Q: The target is a type II toxin-antitoxin system RelE/ParE family toxin from Blastopirellula, possibly a single domain of it.

Target sequence: MSRLRYSADAKTDLTNIAAHIAGDEPIAARRWLSKLREKCRFIASQPDIGDVREELGSDIRATALGRYVIYFRHRASGVEIVRILPGDCDPMYQQL

Starting minibinder: MLTLKQQLQFFLADAIKLSLDVDEDEVEVSKKVKSTINYVLFLISAVDSSGGNPKIDKIILKLMKKEKKSFLKLKKKYKKKKRKR

In silico complex, binder last:
């Protein structure tokens, strides 16, 4: 069974997004966190989902969650969530 | 100067970050961190509802500080446990 881990950058991305949503609408932040965790667990259970994004780095894949894109990679011990970025953000300008 | 809402948002981020670090085997710690997250979200809603009433905001600040003290103790205890094991 694949383990789910978050990179330091992904933790920062996730916490910044959730805190920003909570500033506007706390109930929406709770809902978003629930959907994000559910999606990440699904990625861990089905690591071949999403689009291969090899130009961003070795074994990088991407899948959408609403207006955000989750970037992840397969590791020997499971799946690592690498970044969570807005869909209109160019990941080539971000550190992956 | 951070507003009360901004202080709650930073506290929320710290609690969420700990929730991502906690192993799922740590059921009691995970439940307590989830409880803190939900409580902080409730306090943010209370700030929104207070209409800037300084007496209400003073109570919310007190509640936040009490919960933050408890959270920081949990965080330190959990991190000591992981380091020693």
């Amino acid at each position: 069974m694949s383990r789910l881990r978050y990179s330091a950058d992904a933790k920062t991305d996730l916490t910044n997004i959730a805190a920003h949503i909570a500033g506007d609408e706390p109930i929406a932040a709770r809902r978003w966190l629930s959907k994000l965790r559910e999606k990440c667990r699904f990625i861990a259970s089905q690591p071949d989902i999403g689009d291969v994004r090899e130009e961003l780095g070795s074994d990088i894949r991407a899948t959408a969650l609403g207006r955000y894109v989750i970037y992840f990679r397969h590791r020997a011990s499971g799946v690592e969530i690498v970044r969570i970025l807005p869909g209109d953000c160019d990941p080539m300008y971000q550190q992956l | 100067m951070l507003t009360l809402k901004q202080q709650l948002q930073f506290f929320l981020a710290d609690a969420i970050k700990l929730s991502l670090d906690v192993d799922e085997d740590e059921v009691e710690v995970s439940k307590k961190v989830k409880s803190t997250i939900n409580y902080v979200l409730f306090l943010i809603s209370a700030v929104d509802s207070s209409g800037g009433n300084p007496k209400i905001d003073k109570i919310i600040l007190k509640l936040m500080k009490k919960e933050k003290k408890s959270f920081l103790k949990l965080k330190k205890k959990y991190k000591k446990k992981k380091r020693k094991r």

A: Every structure and outcome here is computed rather than measured.

Q: Does K77A weaken or strengthen the binder's predicted association with the target?

A: It does neither. Position 77, in the binder's third helix, has no steady target contact as lysine or alanine. Binder Gln9 stops packing against target Gly23, at no apparent cost. The parent sequence stays.

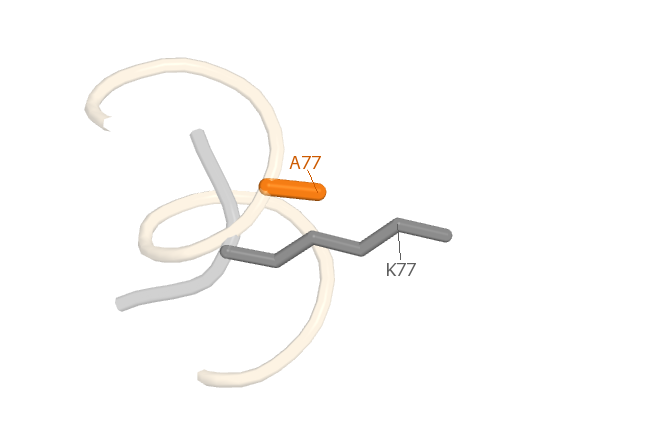
K77A, with no target residue close enough to draw; close-ups show old side chains gray, new ones orange and target residues blue. Each close-up shows one of several predicted models, with close polar atoms joined by dashes; a bond that most other predictions lack is treated as absent in the text.

Q: What is your best estimate of how K5I with L20R affects binding?

A: They weaken it greatly by this estimate, leaving no reliable pose. In the binder's first helix, Lys5 hydrogen-bonds to the backbone of target Gly23, while Leu20 rests against target Tyr6, Lys11 and Leu14. Losing that bond or putting charge in a greasy site could each be responsible.

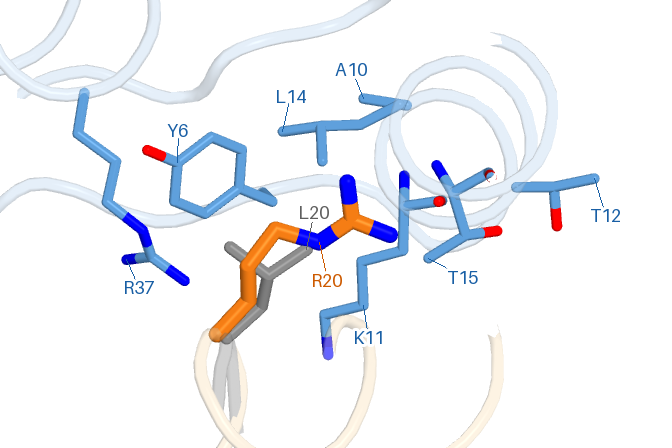
L20R overlaid on the parent pose, near target Tyr6, Lys11 and Leu14.

Q: Tighter or looser binding after L41E?

A: Much looser, in the prediction, with no convincing complex. Leu41, in the binder's second helix, packs against target Pro26 and Arg30. Glutamate might seem a partner for arginine, but this spot probably needs nonpolar contact.

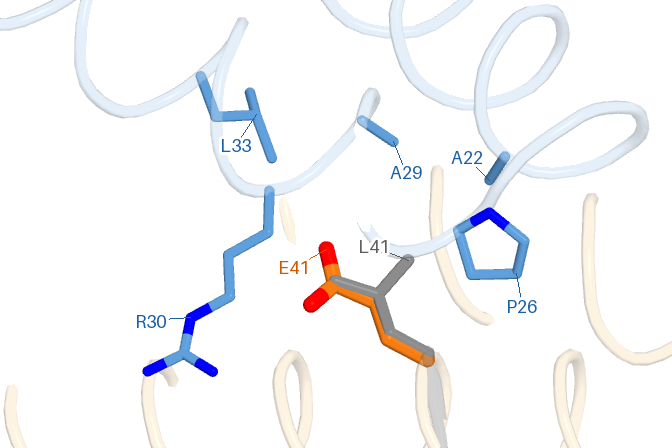
L41E overlaid on the parent pose, near target Pro26 and Arg30.

Q: Claim: the L20Y, D21W mutant and the parent sequence bind about equally. True or false?

A: False; it is predicted to bind far worse, with no trustworthy placement. Aromatics replace both the binder's well-packed Leu20 and its Asp21, which forms a salt bridge with target Lys11. Crowding and the missing charge are both plausible causes.

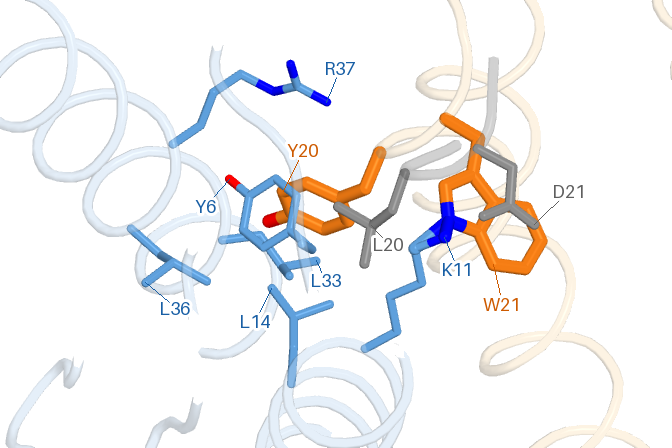
L20Y and D21W near target Tyr6, Lys11 and Leu14.

Q: Do S35A and L41F together weaken or strengthen the association?

A: They strengthen it in the model, and this mutant becomes the parent sequence. Binder Phe41 keeps leucine's contacts with target Pro26 and Arg30 and adds Ala29 and Leu33, suggesting that the ring covers more nonpolar surface. Position 35 has no steady target contact either way, but alanine could stabilize the binder's second helix, so neither mutation gets sole credit.

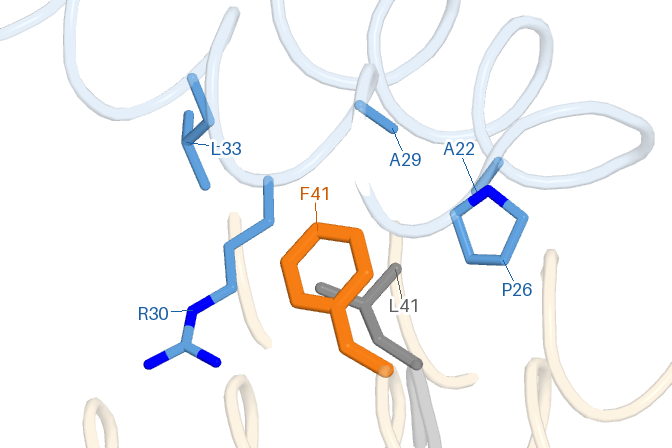
L41F beside target Pro26, Ala29, Arg30 and Leu33.

Q: Would you estimate that N38M strengthens, weakens or preserves binding?

A: It weakens it, by this estimate. In the parent sequence, Asn38 on the second helix hydrogen-bonds to target Arg30, whereas methionine only packs against it. A polar side chain may suit this charged neighbor better.

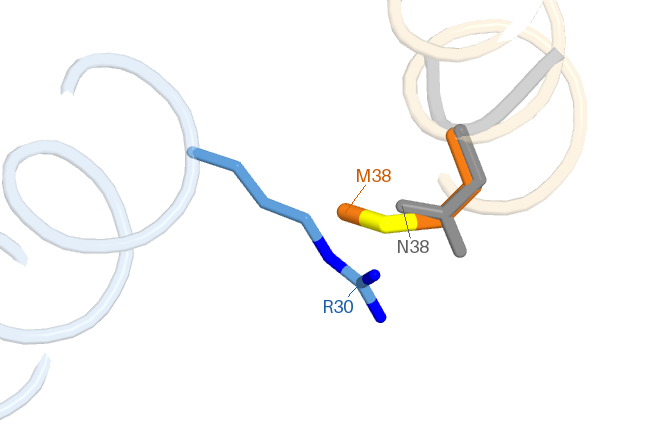
N38M beside target Arg30.

Q: Tighter or looser after S30Q?

A: Tighter, as predicted, so Gln30 joins the parent sequence. Neither serine nor glutamine at this second-helix position touches the target steadily. Binder Glu24, in a loop, gains a salt bridge with target Arg37 and recovers one with Arg41 seen in the starting design. Any effect is probably indirect.

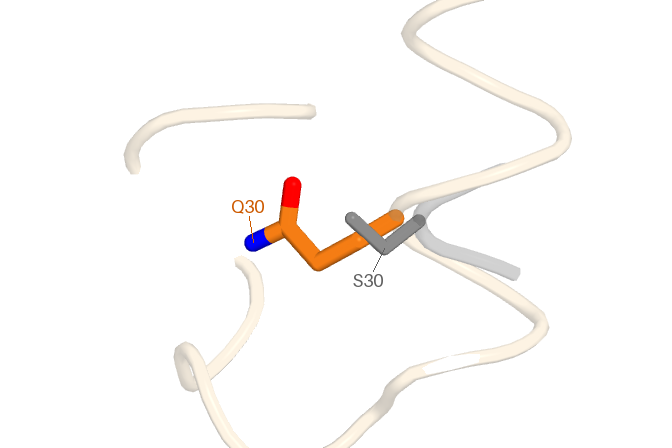
S30Q, with no target residue close enough to draw.

Q: Claim: L20K leaves binding about the same. True or false?

A: False; predicted binding is far worse, and the pose becomes uncertain. This time binder Leu20 changes alone. Lysine would bring positive charge against target Tyr6 and Leu14 and close to Lys11, where a compact hydrocarbon apparently fits better.

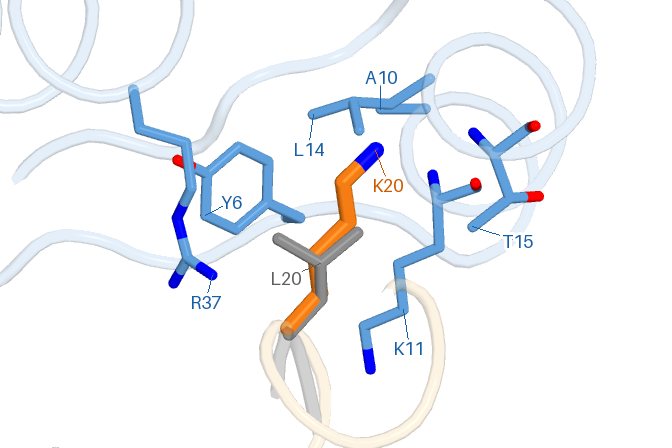
L20K overlaid on the parent pose, near target Tyr6, Lys11 and Leu14.

Q: Does L12F weaken or strengthen the association?

A: It weakens it sharply in the model, which finds no dependable pose. Leu12, in the binder's first helix, only grazes target Ala18, Ala19 and Ala22. Light contact need not mean spare room: the ring may crowd the target's helix or disturb the binder's own packing.

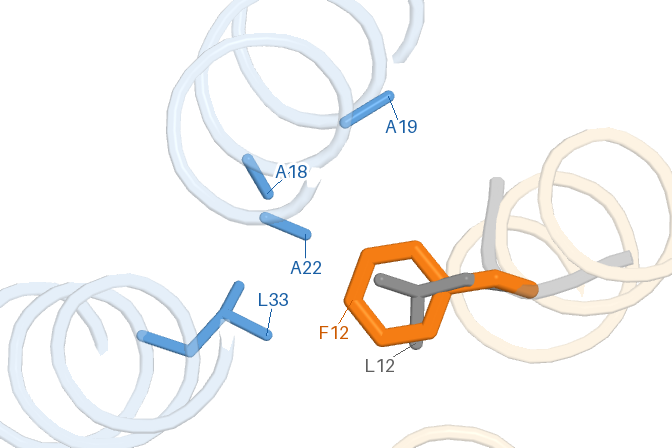
L12F near target Ala18, Ala19 and Ala22.

Q: What is your estimate for L20Q with S45R?

A: Far weaker predicted binding, without a credible complex. Glutamine makes binder position 20 polar, while a long arginine replaces second-helix Ser45, which just brushes target Pro26. The result fits a need for leucine at 20, though the arginine could also contribute.

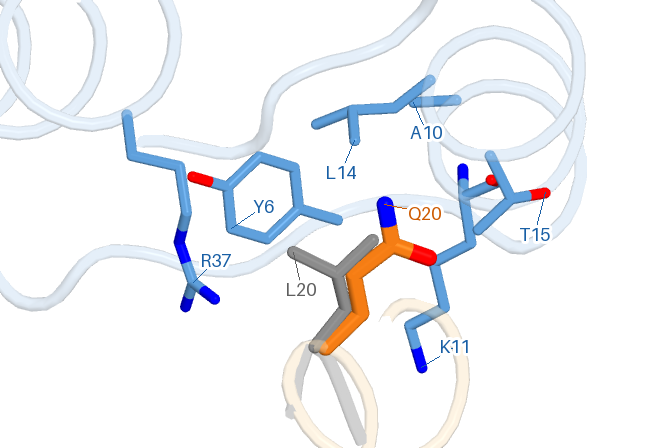
L20Q overlaid on the parent pose, near target Tyr6, Lys11 and Leu14.

Q: Tighter or looser after I16S?

A: Far looser, by prediction, with no settled binding arrangement. Ile16, in the binder's first helix, lies against target Thr15 and Leu33. Small, polar serine would probably leave a gap in that hydrophobic packing.

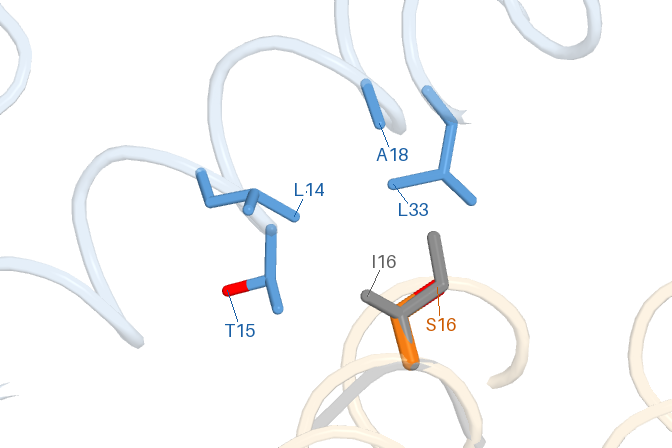
I16S near target Leu14, Thr15, Ala18 and Leu33.

Q: Claim: the Q9R mutant binds about as well as the parent sequence. True or false?

A: True, in the prediction. On the binder's first helix, arginine does what glutamine does, hydrogen-bonding to the backbone of target Ala19 and packing against Gly23. Either long hydrogen-bond donor seems to serve, and the parent sequence keeps Gln9.

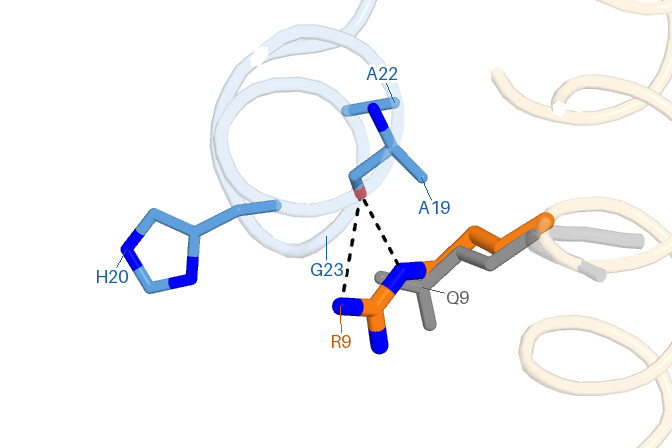
Q9R near target Ala19 and Gly23.

Q: Does A13K weaken or strengthen the association?

A: It strengthens the predicted association and enters the parent sequence. Ala13, on the binder's first helix, scarcely reaches target Thr15 and Ala19. Lysine packs against both and hydrogen-bonds to target Asn16, so its long stem and polar tip both seem useful. Binder Gln9 gives up its packing against target Gly23.

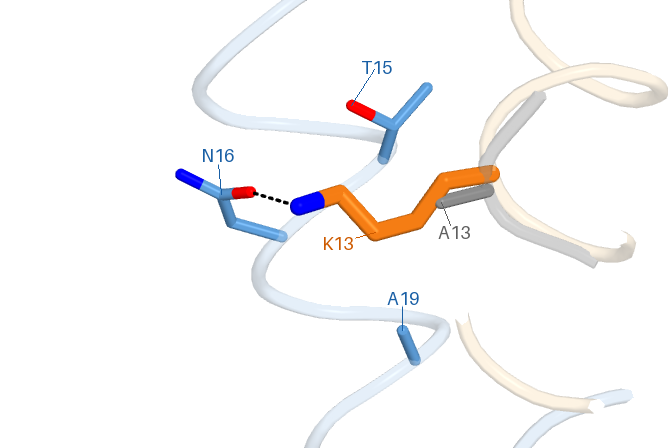
A13K beside target Thr15, Asn16 and Ala19.

Q: Would you estimate that K13F with F41K strengthens, weakens or preserves binding?

A: They weaken it greatly, by this estimate, and no clear pose emerges. Binder position 13 can no longer hydrogen-bond to target Asn16, and position 41 trades its ring for a positive charge beside target Arg30 and Leu33. Either change could be damaging.

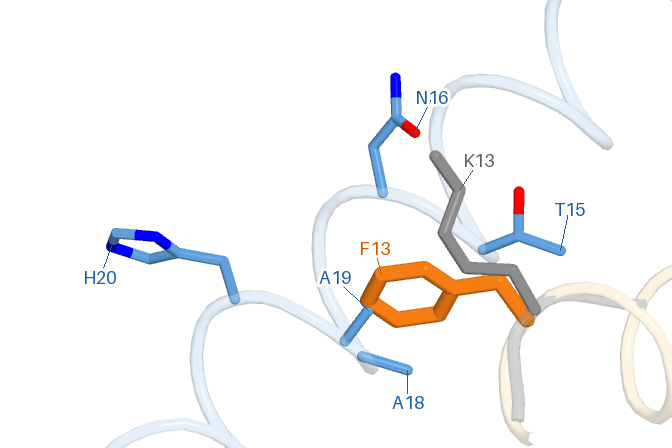
K13F overlaid on the parent pose, near target Thr15, Asn16 and Ala19.

Q: Tighter or looser after E24D?

A: Neither, really, in the model. Binder Glu24 forms salt bridges with target Arg37 and Arg41, which the shorter aspartate hardly reaches. Those bridges therefore look dispensable, although nearby negative charge may still help. The parent sequence keeps glutamate.

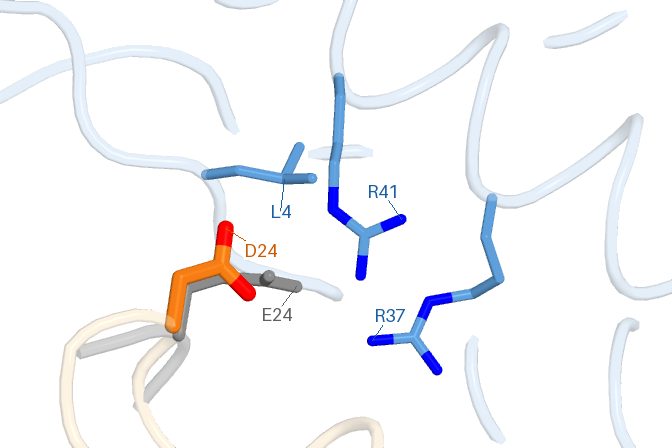
E24D near target Arg37 and Arg41.

Q: Claim: N38Q leaves binding about the same. True or false?

A: True, as computed, and Asn38 stays. Glutamine packs against target Arg30 without asparagine's hydrogen bond, and binder Phe41 loses contact with target Pro26. Since methionine also lacks that bond but fares worse, polarity may matter more than the bond itself.

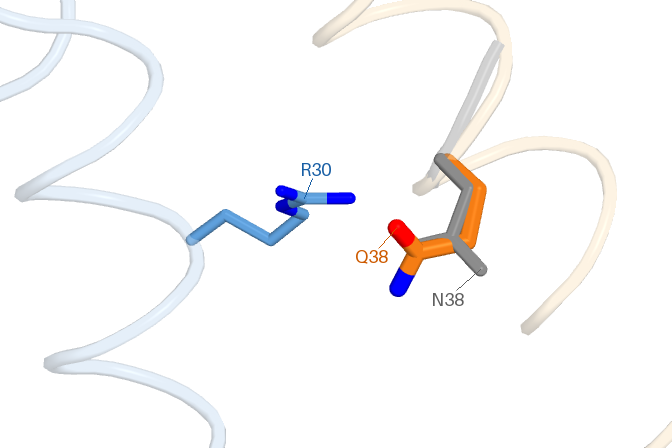
N38Q beside target Arg30.

Q: Does S19E weaken or strengthen the association?

A: Neither, by prediction, so Ser19 stays in the binder's first helix. Its hydrogen bond to target Arg37 becomes a salt bridge, and binder Lys34 gains contact with that arginine. However, binder Leu20 and Glu24 lose their contacts with Arg37, and Phe41 loses target Pro26. The gains and losses may cancel.

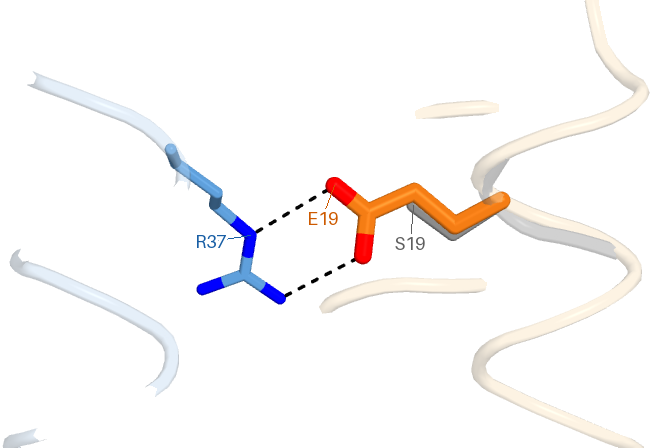
S19E beside target Arg37.

Q: What is your estimate for K13V with E24W?

A: Much weaker binding, by this estimate. Binder Val13 keeps contact with target Thr15 but loses Ala19 and the hydrogen bond to Asn16. Binder Trp24 has no lasting target contact, where glutamate pairs with Arg37 and Arg41. Aspartate's tolerance at 24 suggests that the lost bridges alone are not the cause, but the two mutations cannot be separated.

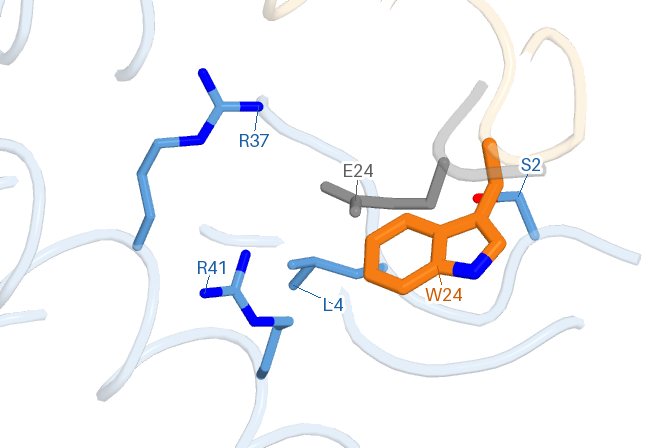
E24W near target Arg37 and Arg41.

Q: Which design is best overall?

A: The one carrying A13K, S30Q, S35A and L41F. It has a confidently modelled interface and is predicted to bind far better than the starting design.

Final sequence: MLTLKQQLQFFLKDAIKLSLDVDEDEVEVQKKVKATINYVFFLISAVDSSGGNPKIDKIILKLMKKEKKSFLKLKKKYKKKKRKR

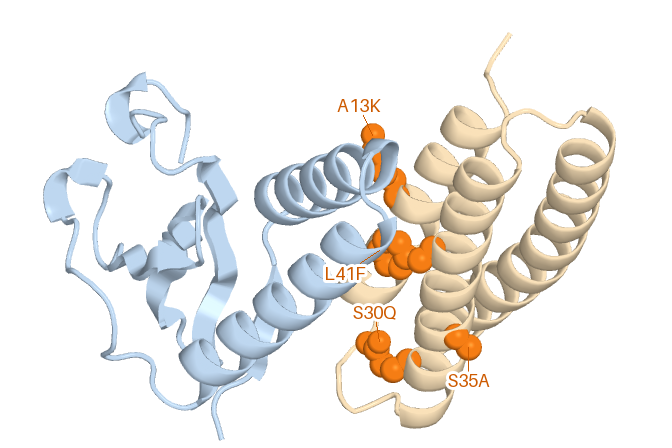
The final complex, with the target pale blue, the binder pale orange and side chains that differ from the start as orange spheres.

Q: What does this target want from a binder?

A: The predictions favor a hydrophobic center spread over two binder helices. Ile16 meets target Thr15 and Leu33, Leu20 meets Tyr6, Lys11, Leu14 and Arg37, Phe41 covers Pro26, Ala29, Arg30 and Leu33, and Ile44 meets Ala22 and Pro26.

Around that center they favor polar side chains: lysine at binder position 13 to reach target Asn16, glutamine or arginine at 9 for the backbone of target Ala19, and an amide at 38 beside target Arg30. Binder Lys5 bonds to the backbone of target Gly23 and Asp21 pairs with target Lys11, though neither is changed alone. Near the target's Arg37 and Arg41, either acid serves at binder position 24, as does serine or glutamate at 19. Gln30 and Ala35 accompany gains without steady target contact.

The predictions disfavor charge at binder positions 20 and 41, a small polar residue at 16, phenylalanine at 12 and methionine at 38. An added salt bridge may bring no gain if it displaces existing contacts.